# Side-chain chemistry at the interface of a minibinder and an ArsR-type protein

A helical protein surface that mixes leucine and isoleucine with charged side chains poses a chemical problem: a binder must cover the nonpolar groups without stranding the charges away from water. The target here, an HTH arsR-type domain-containing protein from Bacillota, presents such a surface.

Target sequence: MLNYEKNAEVLKALAHPIRIKILKELITRGACNVTQIVDILGIPQSTVSQHLSKMKSQKLIMNDRKGLEVYYSAQNKTINSIVEILLDLKILIVSKN

The starting design is a helical minibinder of 85 residues: SEQAERYKQQTLANIKKASKEDLEDVKDVLIKLIEYYADGKYEEVEKLVPGFFERASKKSQHAVNAMQHIINLFFLFIKEQNEQN

Here is the predicted structure of the unmutated complex.
Amino acid sequence: MLNYEKNAEVLKALAHPIRIKILKELITRGACNVTQIVDILGIPQSTVSQHLSKMKSQKLIMNDRKGLEVYYSAQNKTINSIVEILLDLKILIVSKN
Amino acid sequence: SEQAERYKQQTLANIKKASKEDLEDVKDVLIKLIEYYADGKYEEVEKLVPGFFERASKKSQHAVNAMQHIINLFFLFIKEQNEQN
Repeated sequence: MLNYEKNAEVLKALAHPIRIKILKELITRGACNVTQIVDILGIPQSTVSQHLSKMKSQKLIMNDRKGLEVYYSAQNKTINSIVEILLDLKILIVSKN
Repeated sequence: SEQAERYKQQTLANIKKASKEDLEDVKDVLIKLIEYYADGKYEEVEKLVPGFFERASKKSQHAVNAMQHIINLFFLFIKEQNEQN
């Protein structure tokens, strides 16, 4: 029995330009704290925090406390693979004549 | 999972060999798969994938192989979500 509603909620958490960009950065750079994500994206911290909360609730990312800082990392290996393919497609298309 | 990594590597190997036009079609279909699944438009997914393969007579085998492995990744994603419950 397929869980279509759960699959849809996970993909809704992915299907946003800001959240795809967050996930892309976490996949390529590794774990980041909120300040690093804010600097990379150039958007308000409250907006970044809202996106991170949605991604965490659907297990696209997880956090780890290191002292006073919380670091986020990409969690779902199958989703990460899909995003990596999308990234490589974009790179290859630009590079080809 | 280890299977997701294998499908990813098979996809990446094939897209490196495909033409720009074929890669643009593969990318477009991948984005639509994500969007249609996210919006609960499963009937659109059922039309989208056969539509790509109907155009496949004009595409390289590398593009066809890449799309097949991408579809396998989505099936694996769906299966893994069901296994968590």

All structures and binding outcomes described here are computed rather than measured. Each mutant is made from the running best and compared with it, and every replacement is in the binder.

## The two ends of the interface

Upon N82M, the complex is predicted to form about as readily as before. Binder N82 rests on target L2 and hydrogen-bonds to the backbone of N3, whereas methionine only touches N3. That bond appears dispensable, and the starting design remains the running best.

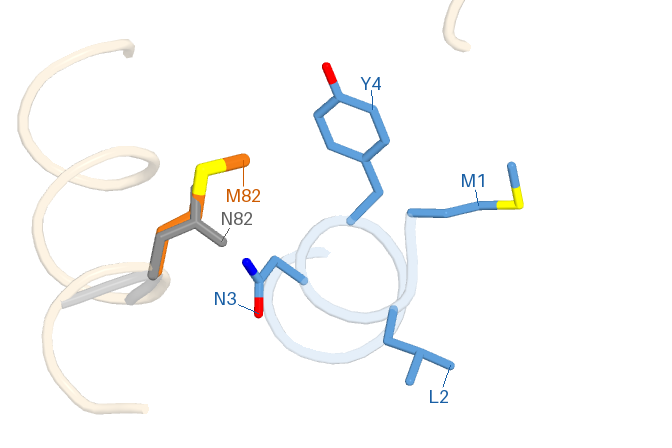
N82M beside target L2 and N3, with the old side chain gray, the new one orange and target residues blue. The close-ups each come from a single predicted structure, whose polar contacts are dashed; the discussion ignores those that don't recur across predictions.

When L23F and F77I are applied, predicted binding weakens greatly. Binder L23 ordinarily sits among target L89, L92, I93 and K96, while binder F77 covers target V10, L11, T78 and I79. The mutant cannot be placed reliably, which suggests that shape matters alongside hydrophobicity, though either replacement could be responsible.

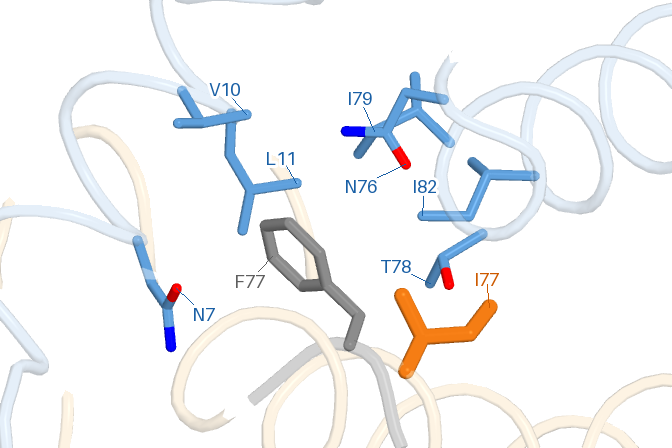
F77I with target V10, L11, T78 and I79.

With K20D applied, binding is expected to be reduced. Lysine lies along target I93 and K96, but the short aspartate holds neither, and the backbone hydrogen bond from binder A18 to target K96 disappears. The lysine's long hydrocarbon stem probably offers more here than a charge opposite to that of K96.

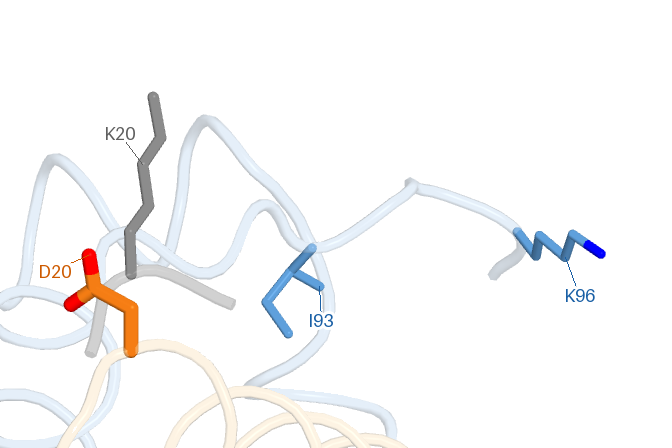
K20D near target I93 and K96.

Per the model, L23V with L30W lowers affinity sharply. No dependable bound arrangement emerges. Valine may underfill the space beside target L89 and I93, or tryptophan may crowd target L86, which binder L30 normally meets.

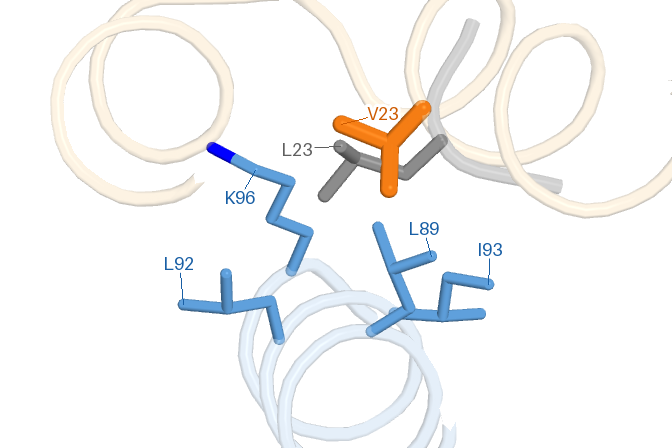
L23V with target L89, L92, I93 and K96.

The next change is F77H with I78V, and its predicted effect is a looser hold. Histidine hydrogen-bonds to target N7 and keeps V10 and I79, but gives up L11 and T78. Valine settles against target L2 and N7, which isoleucine only grazed. A polar ring in a largely nonpolar patch is a plausible cause, although it is not tested alone.

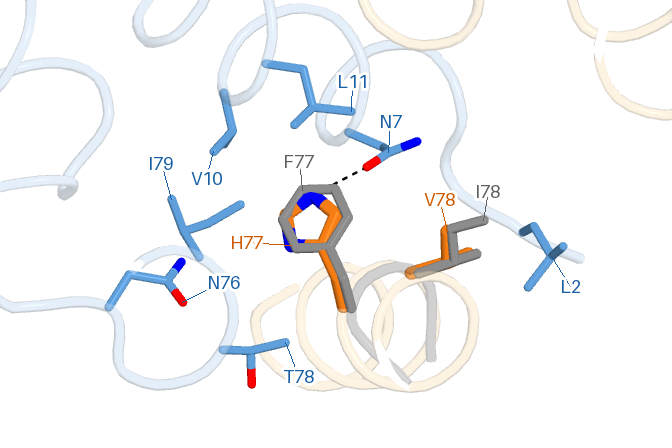
F77H and I78V among target L2, N7, V10, L11 and I79.

## Helix 1 and the rim of the interface

Where L12F and A18L are made, computed affinity climbs, and this mutant becomes the running best. Phenylalanine retains target I85 and D88 and also reaches E84, while binder position 18 keeps its backbone bond to target K96. Elsewhere, binder L76 meets target T78 and binder N85 bonds to target K6, although binder L23 leaves target L89. Broader coverage may explain the gain, but neither replacement can claim it alone.

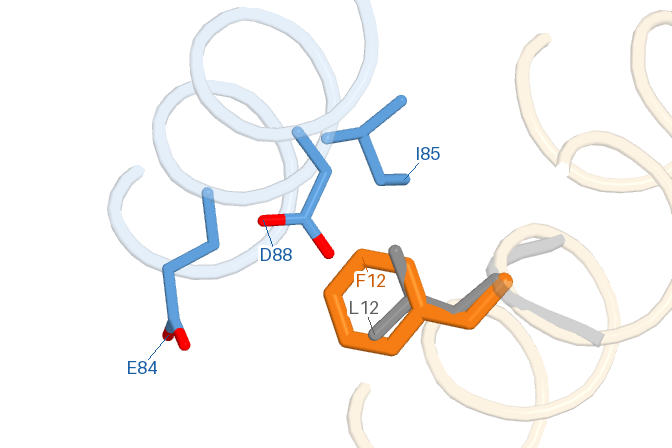
L12F against target E84, I85 and D88.

Upon Y37L, G40M and Q81M, the modelled complex forms more readily, and all three are carried forward. Leucine preserves the tyrosine's contact with target L11. Binder M40 reaches target E5 and A8, where glycine had no lasting contact, and binder M81 touches target K6 as well as N7. The flexible methionines plausibly extend the packing along this helix, though the individual contributions are unresolved.

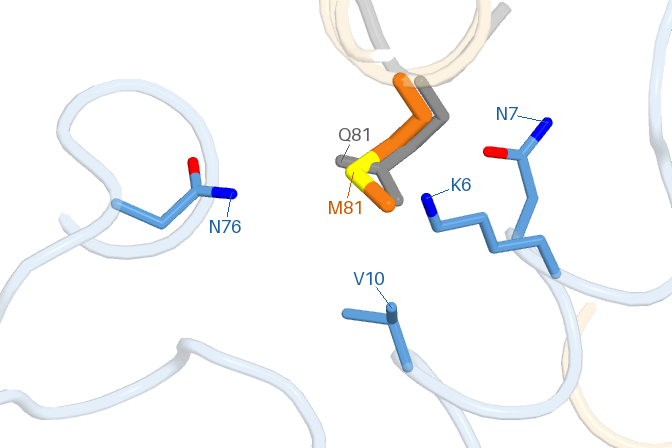
Q81M beside target K6, N7 and V10.

When I15H is applied, the predicted association weakens severely. Isoleucine spans target D88, L89 and L92, whereas histidine keeps only L89. Binder L18 and K20 also release target K96, and binder helix 2 picks up target I91. A flat, polar ring seems a poor substitute for an aliphatic side chain among these leucines.

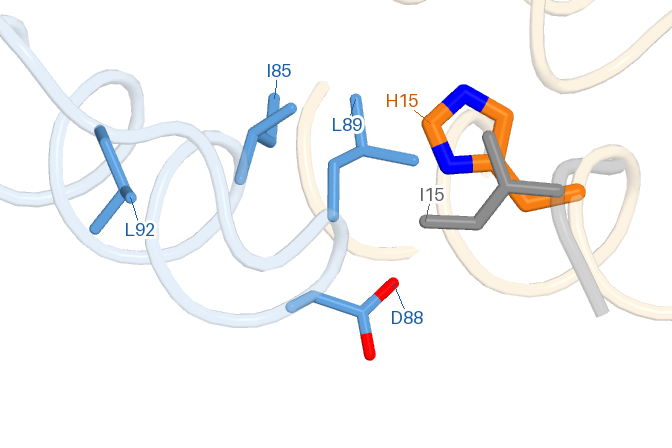
I15H with target D88, L89 and L92.

With H69N applied, computed binding is essentially maintained, and the running best stands. Neither side chain engages the target steadily, which presumably explains the indifference.

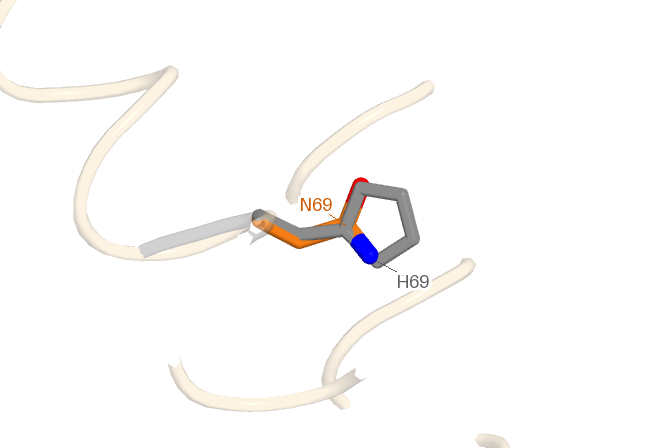
H69N, with no target residue near enough to be drawn.

Per the model, combining K8D, L37N and L76Y lowers affinity drastically. The mutant has no reliable placement, so only the former contacts offer clues. Binder K8 formed a salt bridge with target E84, which aspartate would tend to repel. Asparagine would also bring a polar group to target L11, and tyrosine more bulk to target T78.

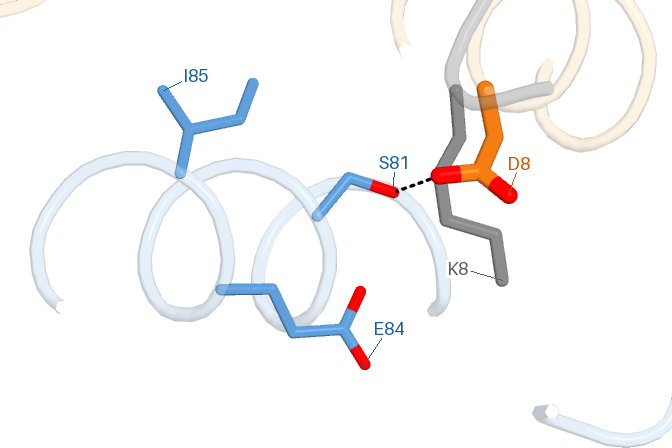
K8D near target S81, E84 and I85.

The change E35L gives a tighter predicted hold and joins the running best. Glutamate has no lasting target contact, and leucine merely brushes target A15, so the contacts explain little. Removing a charge near a nonpolar surface may help.

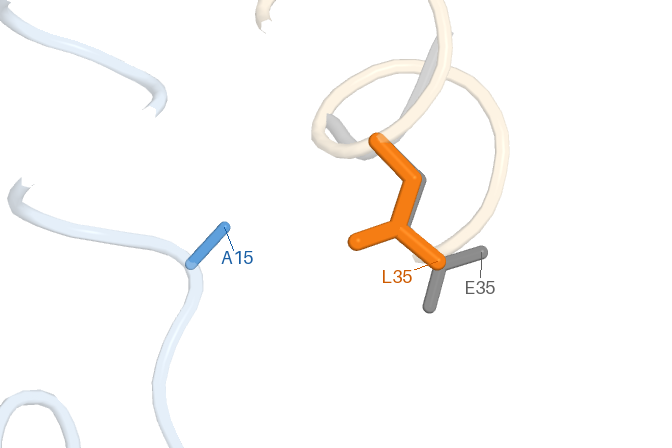
E35L beside target A15.

Where the reversion F12L is made, modelled affinity is roughly preserved. Leucine loses target E84 but retains I85 and D88, so the aromatic ring appears unnecessary in this background. The running best keeps F12.

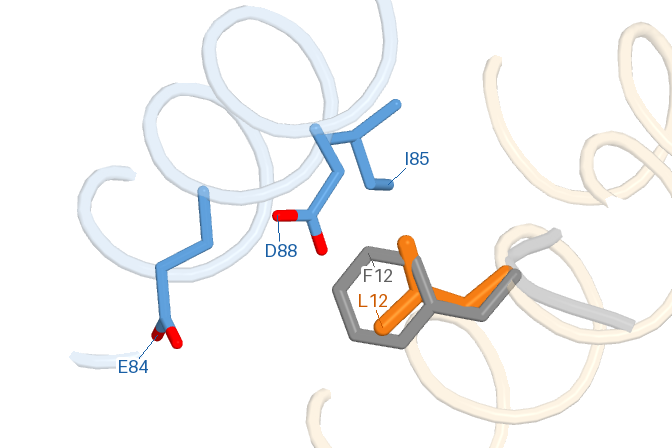
F12L against target E84, I85 and D88.

## The nonpolar patches and their polar borders

Upon L18A, K27A and F77W, the complex is expected to form about as readily, and none is retained. Binder A18 still makes the backbone bond to target K96, and binder A27 keeps target L89 but loses I93. Tryptophan adds target T78 to the phenylalanine's contacts. Meanwhile, binder L23 regains target L89, and binder K20 loses a hydrogen bond to target N97. Each replacement may be tolerated, or gains and losses may cancel.

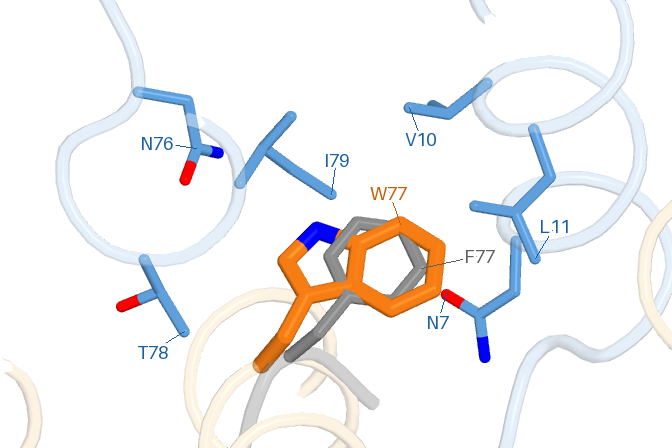
F77W among target N7, V10, L11, T78 and I79.

When I15K and K16A are applied, binding is predicted to weaken. Binder position 15 loses target D88, L89 and L92, and position 16 loses its faint touch on L92. The binder shifts, and its K8 parts from target S81 and E84. As with histidine, polarity at position 15 is the likelier cause, although K16A may contribute.

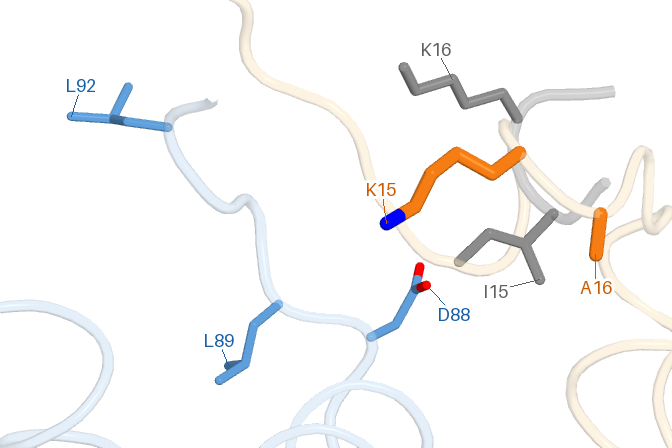
I15K and K16A near target D88, L89 and L92.

With L23D and L35M applied, expected binding is greatly reduced. No trustworthy complex is obtained. Binder L35 scarcely reaches the target, so suspicion falls mainly on the aspartate, which would have to shed water to lie against target L92 and I93.

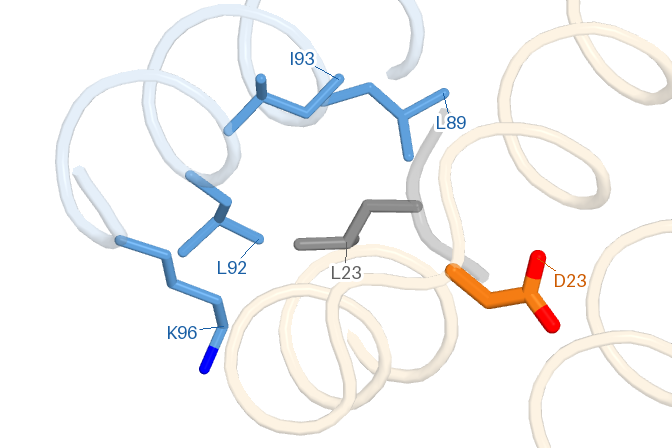
L23D, with the mutant laid onto the earlier design's pose, beside target L89, L92, I93 and K96.

Per the model, L23K with L37T lowers affinity steeply. Threonine still touches target L11, but lysine abandons target L92, I93 and K96. Binder I15 also loses target D88 and L92, and the backbone bond from binder L18 breaks. Position 23 seems to accept neither sign of charge, though it is never replaced alone.

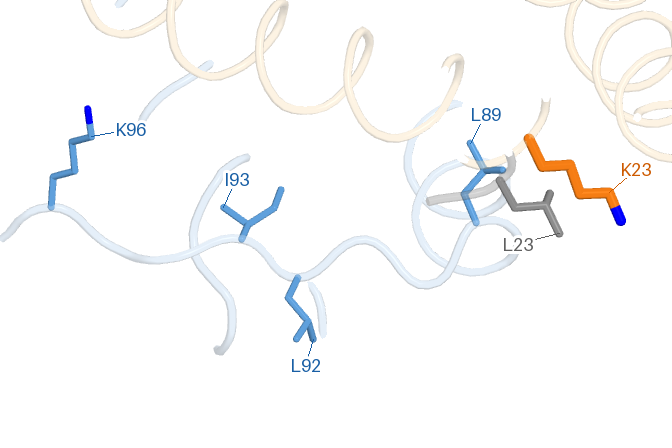
L23K with target L89, L92, I93 and K96.

The change M81Y leaves the predicted hold neither appreciably tighter nor looser, and methionine stays. Tyrosine keeps target K6 and V10 while losing N7, suggesting that this edge accommodates more than one large side chain.

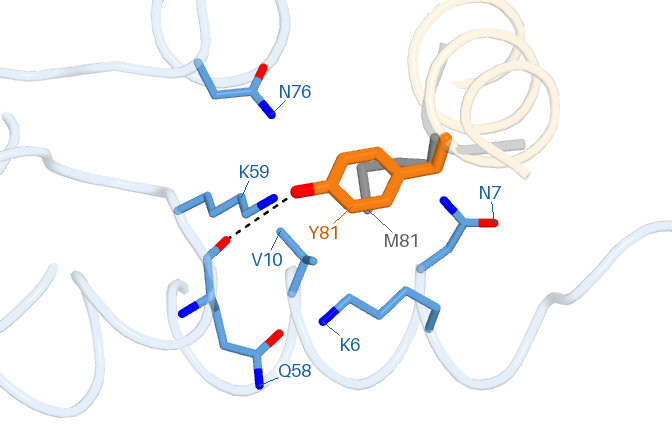
M81Y near target K6, N7 and V10.

Where L18Y is made, computed affinity falls a long way. The backbone bond to target K96 survives, binder I15 loses target D88, and binder L23 and L30 gain target L89 and I85, respectively. These modest differences do not explain the loss; the bulky ring may disturb the binder's own loop.

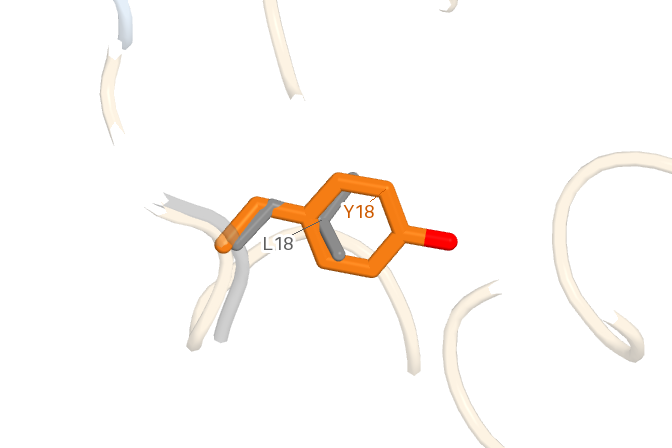
L18Y, with no target residue close enough to appear.

Upon K8Y, the modelled complex forms far less readily. Tyrosine touches target E84, I85 and D88 and hydrogen-bonds to D88, but forfeits the S81 contact and the salt bridge to E84. Binder F12 loses the same three residues that tyrosine now covers. The new bond apparently cannot repay the loss of a charge pair and a neighbour's packing.

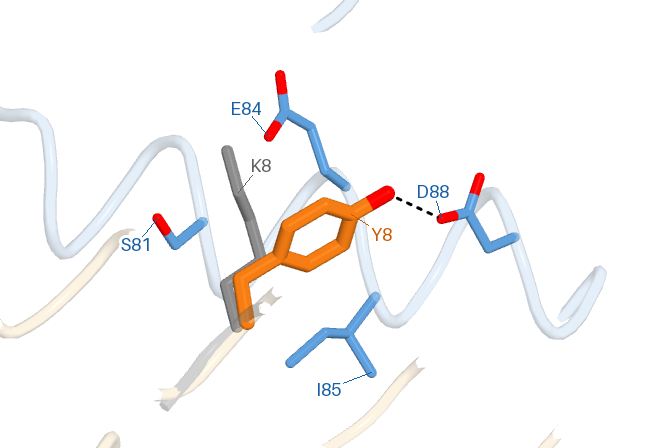
K8Y with target S81, E84, I85 and D88.

## The interface as a whole

The best design overall carries L12F, A18L, E35L, Y37L, G40M and Q81M. It is predicted to bind far better than the starting design, and its interface is modelled with confidence.

Final sequence: SEQAERYKQQTFANIKKLSKEDLEDVKDVLIKLILYLADMKYEEVEKLVPGFFERASKKSQHAVNAMQHIINLFFLFIKEMNEQN

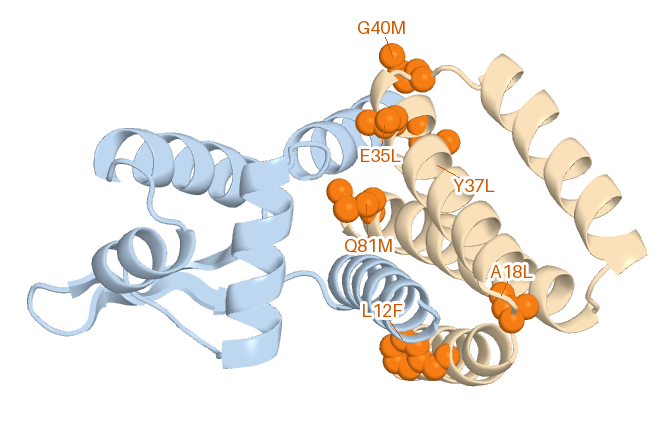
The final complex, with the target pale blue, the binder pale orange and side chains that differ from the start as orange spheres.

The predictions favor aliphatic side chains against the target surface formed by L89, L92 and I93, specifically isoleucine at binder position 15 and, on the evidence of combined replacements, leucine at 23. They favor lysine at binder position 8 to pair with target E84, and at 20 to lie along target I93 and K96. Binder position 18 bonds through its backbone and accepts leucine or, apparently, alanine.

Toward the target's N-terminal end, the favored binder has a large, mostly nonpolar aromatic at position 77 over target V10, L11 and I79, leucine at 35, and L37, M40 and M81 as a group. Binder positions 12, 69, 81 and 82 allow some latitude. The predictions argue against polar or charged residues at 15, aspartate at 20, and tyrosine at 8 or 18. Less certainly, because other replacements accompany them, they also discourage aspartate at 8, a change of size or charge at 23, and histidine or isoleucine at 77.